The target is a relaxase/mobilization nuclease-like protein from Ruminococcus, or possibly one domain of it.

Target sequence: METFKVIYHTLGDDECLKHVVNYPIGKDQVLKEGFGVNPNDSLEAMQQFKKVSEYWGNQDKTPCFHYMTSFTEETAPTAEKAMELTKEIFKDISESHLTAMGTHYKVRDGGIYHSHTVTSPTNINDGSMLYGDYKTNYALAQRVADVTGQPTKLVIYKENGEEKECPMIFVPRDIEE

Starting minibinder sequence: QKPKRYKITDEESAKEFLRDLKEFLKSKGVSPEEIDTFLDFLDFFIKAGLKKGFGQYFDENDLEDFYELNFKN

All structures and binding effects described here are computed predictions, not experimental measurements.

The first variant makes two substitutions in the binder, F54G in a loop and D65E in helix 3, and it scores below the starting design. The ring of F54 rests against the target's I169 and V171, whereas glycine, with no side chain, keeps no steady contact. E65 preserves the salt bridge to the target's K164, although the binder's E68 stops leaning on that lysine. The lost hydrophobic contact is the likelier cause, but the substitutions are not tested separately. The starting design remains the running best.

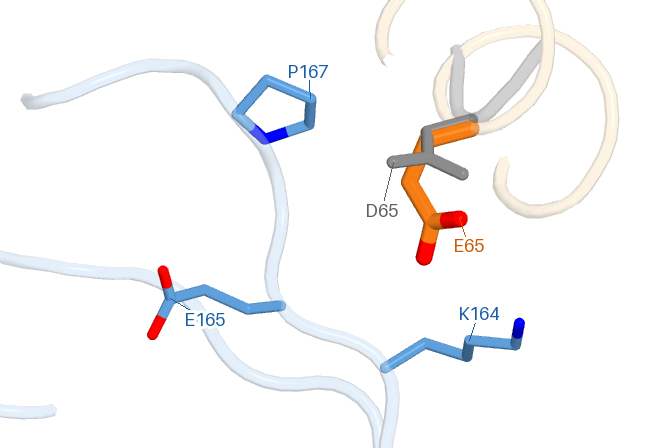
D65E is shown near the target's K164, E165 and P167, with the old side chain in gray, the new one in orange and target residues in blue. The close-ups each come from a single predicted structure, whose polar contacts are dashed; a bond that most other predictions lack is treated as absent in the text.

Combining F44I and K52M, both in helix 2, is predicted to impair binding severely. In the running best, F44 only grazes the target's R173, while K52 lies against the target's V171 and forms a salt bridge with its D174. Methionine is about as long as lysine but cannot supply that charge pair. This may contribute, though the variant cannot be placed reliably on the target, so its new contacts are unknown.

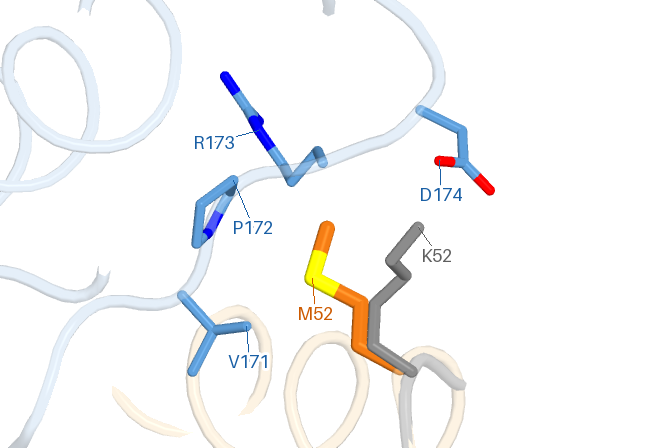
K52M is shown by the target's V171, P172, R173 and D174, with the variant laid onto the earlier design's pose.

With Q56K in strand 2 and D62G in helix 3, the design scores far below the running best. Q56 normally touches the target's M168 and hydrogen bonds to the backbone of its I169, and D62 meets the target's P167. No dependable complex emerges for the variant. Lysine lacks glutamine's ability to both donate and accept hydrogen bonds, and glycine tends to loosen a helix, so either substitution could be responsible.

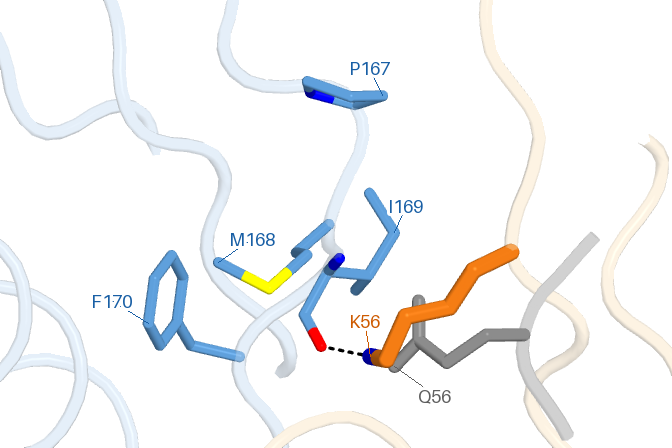
Q56K appears beside the target's P167, M168, I169 and F170.

F66I, a single substitution in helix 3, is predicted to be very harmful. F66 sits against the target's P167, and with isoleucine the binding arrangement becomes uncertain. Both side chains are hydrophobic, so shape probably matters: a flat aromatic face suits a proline ring, and the shorter, branched isoleucine may not fill the same space.

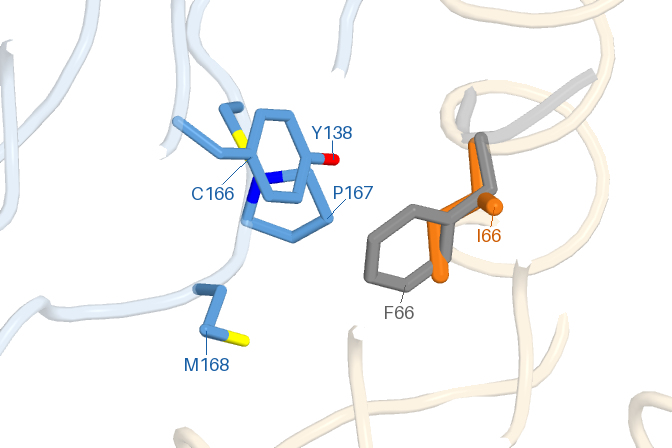
F66I is drawn with the target's Y138, C166, P167 and M168.

In strand 2, F58A is expected to hurt a great deal. The phenylalanine covers the target's P167 and M168, and cutting it back to a methyl group leaves no trustworthy model of the complex. A reasonable inference is that this nonpolar stretch of target loop needs a large side chain over it.

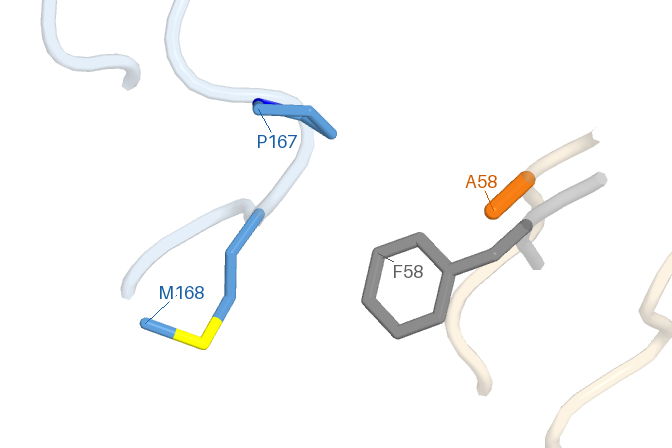
F58A is shown next to the target's P167 and M168.

The variant carrying F38K in helix 2 and Q56R in strand 2 is far inferior by the score. F38 nestles against the target's Y134 and Y138, and Q56 supplies the hydrogen bond to the target's backbone at I169. The substitutions bring positive charges to largely nonpolar surfaces, which may be costly. With the variant's position on the target unresolved, the loss cannot be assigned to either one.

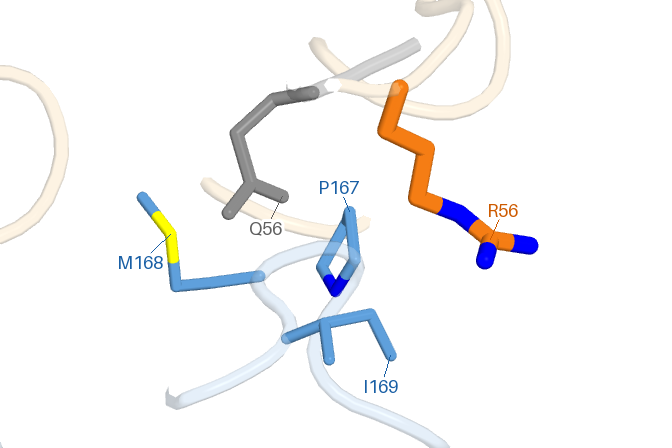
Q56R is shown near the target's P167, M168 and I169, with the variant superimposed on the earlier design's pose.

Pairing F58M in strand 2 with N70F in helix 3 is predicted to impair binding greatly. The small amide of N70 touches the target's Y134 and hydrogen bonds to its Y138, and phenylalanine is both bulkier and unable to make that bond. Meanwhile, position 58 loses its ring over the target's P167 and M168. The modelled complex is too uncertain to show what replaces these contacts.

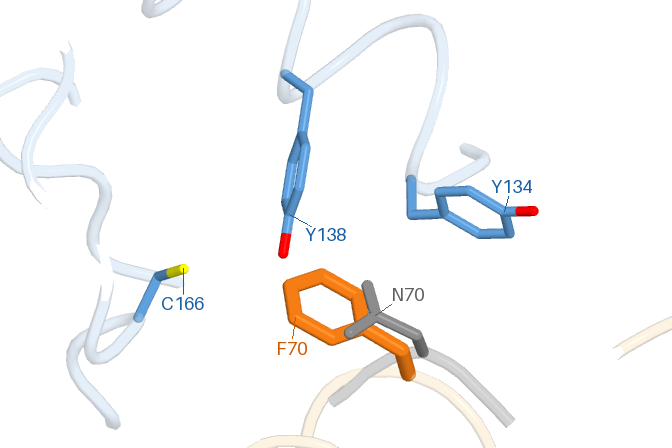
N70F appears with the target's Y134, Y138 and C166.

On its own, F58M is predicted to be harmless, scoring about level with the running best. Methionine still reaches the target's P167 and M168, though the binder's I46 loses touch with M168. Position 58 therefore seems to need hydrophobic bulk more than aromaticity. The result also points to N70F, alone or in combination, as the source of the previous variant's loss. F58M is not carried forward.

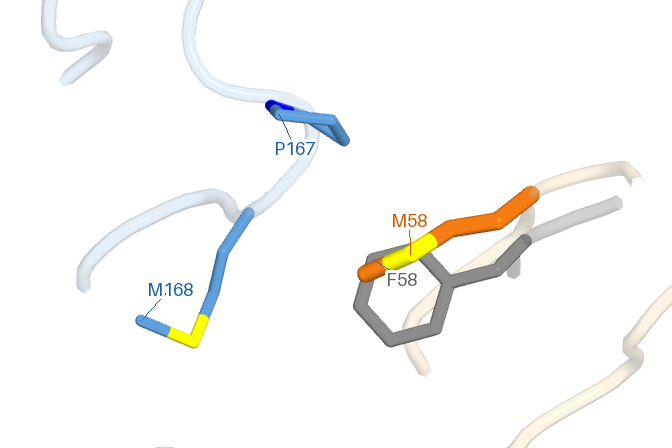
F58M is drawn beside the target's P167 and M168.

Together, F54H in the loop and Q56W in strand 2 score below the running best. Histidine keeps the contacts with the target's I169 and V171. Tryptophan stays against the target's M168 but gives up the hydrogen bond to the I169 backbone, and the binder's E68 no longer rests on the target's K164. The missing bond is a plausible cause, although the greater polarity of histidine could also count.

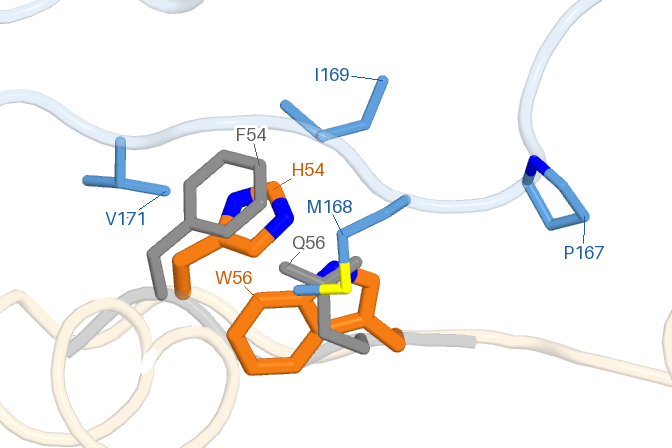
Q56W and F54H are shown with the target's P167, M168, I169 and V171.

The loop substitution F54M leaves the score essentially unchanged. Methionine holds on to the target's V171 and exchanges I169 for P151, while the binder's E68 again comes off the target's K164. A flexible nonpolar chain can apparently stand in for the ring here, but with no gain the running best keeps F54.

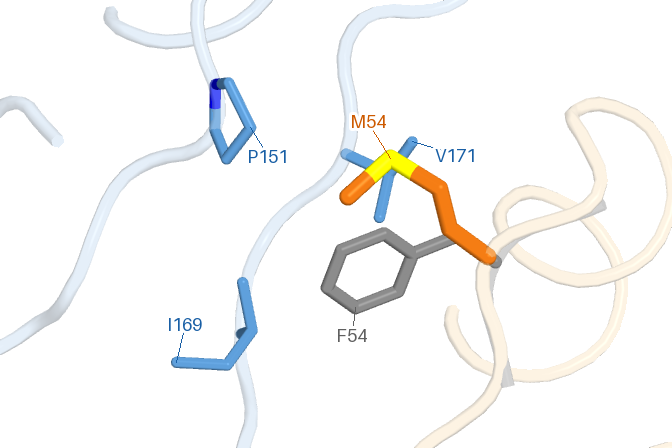
F54M appears among the target's P151, I169 and V171.

I46V, in helix 2, is expected neither to help nor to hurt. Valine is one carbon smaller than isoleucine and still touches the target's M168, which suggests that the extra carbon adds little. The substitution is not retained.

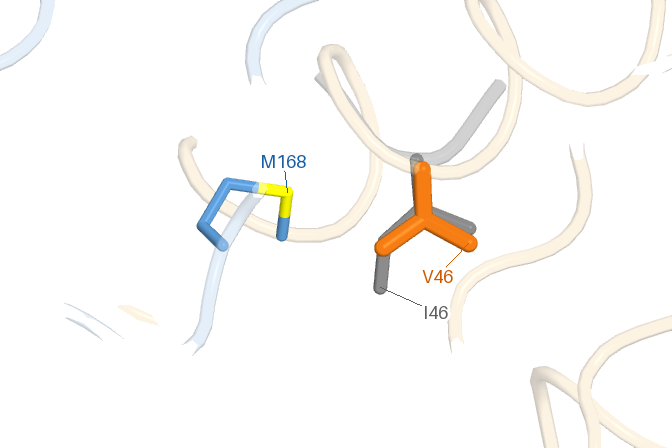
I46V is shown next to the target's M168.

Also in helix 2, F45Y scores about the same as the running best. F45 lies among the target's Y138, Q142, M168 and F170, where a helix and a loop come together. Tyrosine keeps these neighbours except M168, and its hydroxyl finds no hydrogen bond with the target in this model. The binder's E68 also loses its close fit to the target's K164. The ring seems to do much the same job either way, and the running best stays as it is.

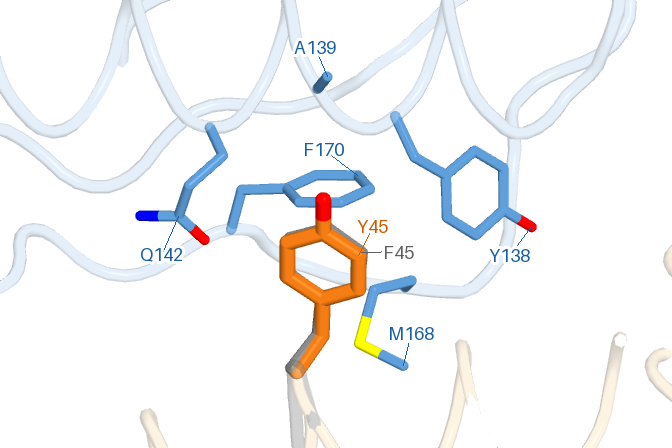
F45Y is drawn with the target's Y138, A139, Q142, M168 and F170.

The helix 2 substitution F38Y is predicted to be harmless but no help. The ring remains against the target's Y134 and Y138, and a hydrogen bond to Y138 appears while the one from the binder's backbone to Y134 disappears. Trading one bond for another may explain the even result, and F38 stays.

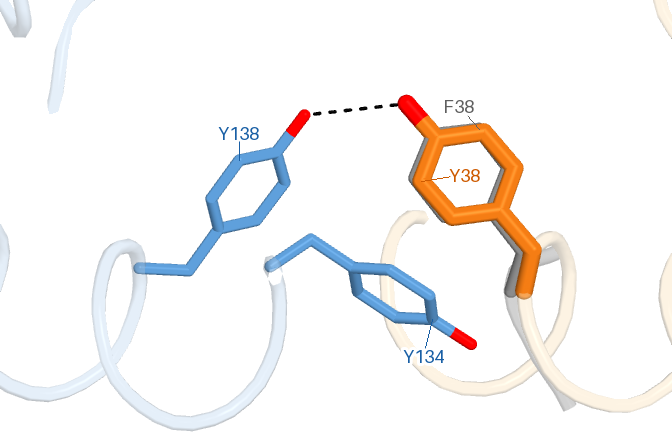
F38Y is shown by the target's Y134 and Y138.

One turn along the same helix, F41Y is predicted to improve binding. Like phenylalanine, the tyrosine contacts the target's Y134, K135 and Y138, and it adds a hydrogen bond to the backbone of K135. The gain plausibly comes from making a polar contact without surrendering any of the ring's packing. This variant becomes the running best.

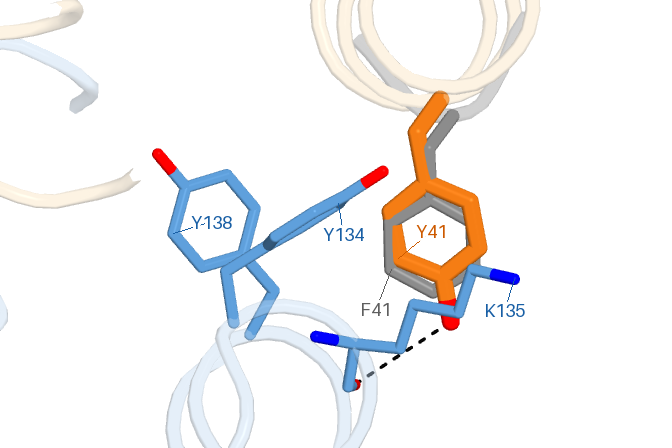
F41Y appears beside the target's Y134, K135 and Y138.

Adding F45Y and A48I to helix 2 of that design gives a variant far superior by the score. Y45 keeps the contacts with the target's Y138, Q142, M168 and F170, and this time hydrogen bonds to the backbone of its A139. I48 meets the target's R173, as alanine does, but offers more nonpolar surface to the arginine's long side chain. The binder's I46 loses contact with M168.

F45Y is neutral in the starting design, so the gain may come from I48, from Y45 sitting differently alongside Y41 and I48, or from both. The two substitutions join F41Y in the running best.

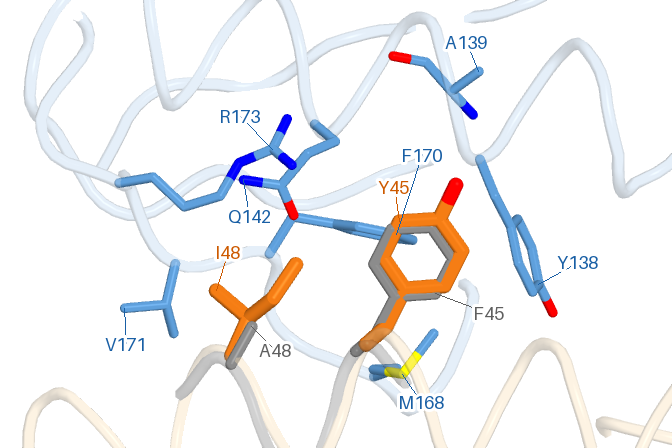
F45Y and A48I are shown with target residues including Y138, A139, Q142, F170 and R173.

K2E, in a loop near the binder's N terminus, and A14L, in helix 1, together score above the running best. Neither position has a lasting contact with the target before or after. Elsewhere, the binder's I46 and F66 gain contact with the target's M168, and its K52 leaves the target's V171 and hydrogen bonds to the backbone of P172. Leucine might adjust the binder's internal packing, or glutamate its charge balance, but direct contacts do not explain the gain. Both substitutions are carried forward.

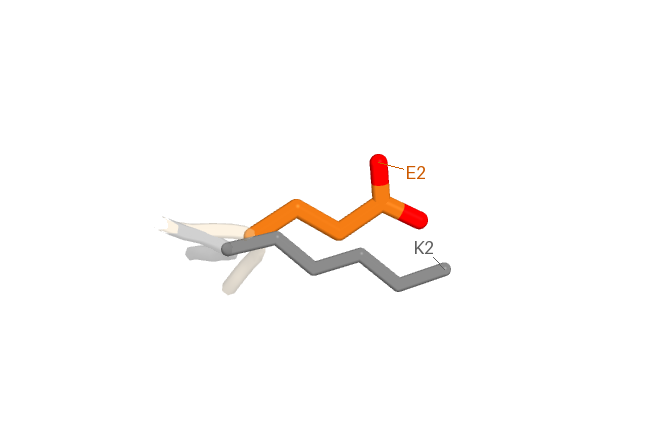
K2E is shown with no target residue close enough to be drawn.

F44Q in helix 2 with Q56Y in strand 2 is expected to hurt. Glutamine gives up the faint contact of F44 with the target's R173. Y56 touches the target's M168 and I169 and retains the hydrogen bond to the I169 backbone, but the binder's Y45 and F58 both lose M168, and its K52 trades the bond to the target's P172 for contact with V171. The larger ring may be disturbing its neighbours, though F44Q could share the blame. Neither substitution is kept.

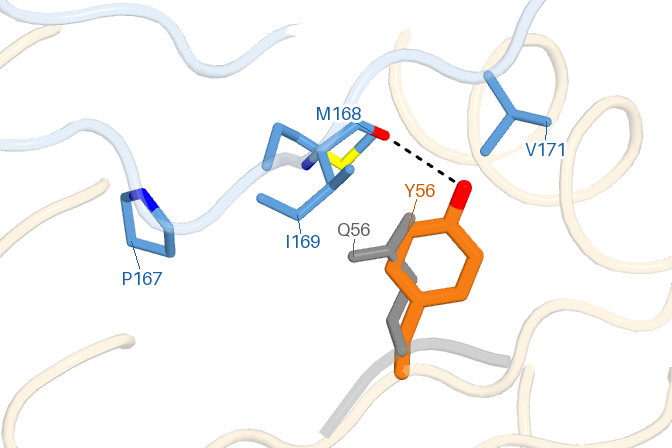
Q56Y is drawn near the target's P167, M168, I169 and V171.

A variant with F38K in helix 2 and F66M in helix 3 scores far below the running best. K38 keeps its contact and backbone hydrogen bond with the target's Y134, but a hydrogen bond to Y138 replaces the ring's packing there. M66 still meets the target's P167 but not M168, and the binder's E68 stops resting on the target's K164. The new bond apparently cannot offset the removal of the aromatic rings, whose separate contributions are unknown. The running best is unchanged.

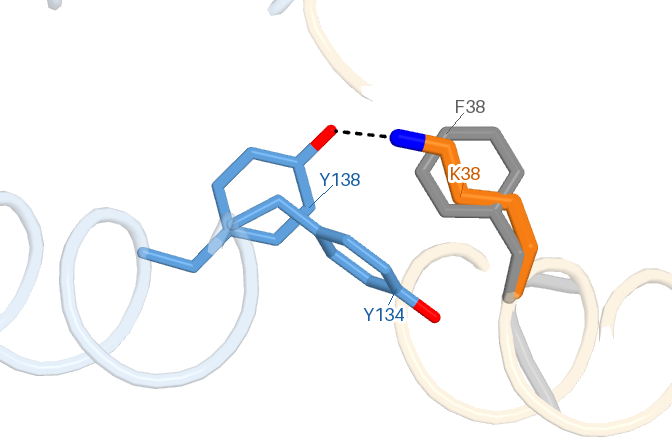
F38K appears beside the target's Y134 and Y138.

The best design overall carries K2E, A14L, F41Y, F45Y and A48I. It scores far above the starting design, and its interface is predicted with confidence.

Final sequence: QEPKRYKITDEESLKEFLRDLKEFLKSKGVSPEEIDTFLDYLDFYIKIGLKKGFGQYFDENDLEDFYELNFKN

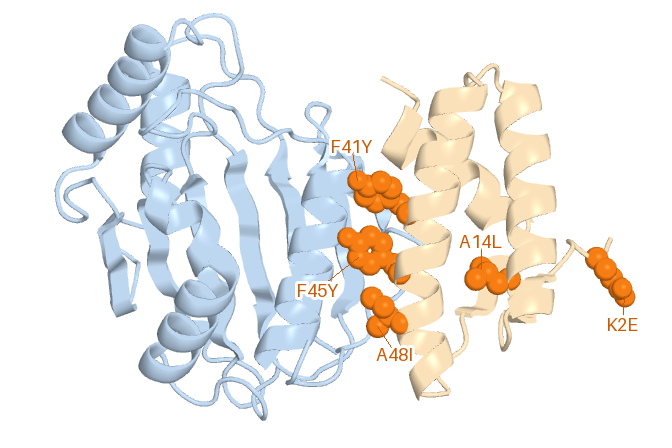
The whole final complex is shown with the target in pale blue, the binder in pale orange and the side chains that differ from the start as orange spheres.

The predictions favor a binder whose helix 2 presents aromatic rings at positions 38, 41 and 45 to the target helix that includes Y134 through Q142. Position 38 accepts phenylalanine or tyrosine. Tyrosine is favored at 41, although its hydrogen bond to the target's K135 does not persist in the final model. Tyrosine at 45, bonded to the target's A139 backbone, is favored in company with Y41 and an isoleucine at 48 against the target's R173.

Along the target loop from P167 to V171, the predictions favor large nonpolar side chains: phenylalanine or methionine at binder positions 54 and 58, and phenylalanine at 66. Position 46 takes isoleucine or valine. The best design also retains polar contacts, with the binder's Q56 and K52 bonded to the target's backbone at I169 and P172, its N70 to the target's Y138, and its D65 and E68 paired with the target's K164. Away from the interface, E2 and L14 are favored as a pair.

The clearest substitutions to avoid in the binder are F58A and F66I, each predicted to be very harmful alone. Lysine at 38, methionine at 52, glycine at 54, phenylalanine at 70, and basic or bulky aromatic residues at 56 also look unfavorable, though that evidence comes only from paired substitutions. Overall, the predictions favor preserving the hydrophobic cover on this target and adding hydrogen bonds where that cover stays largely intact.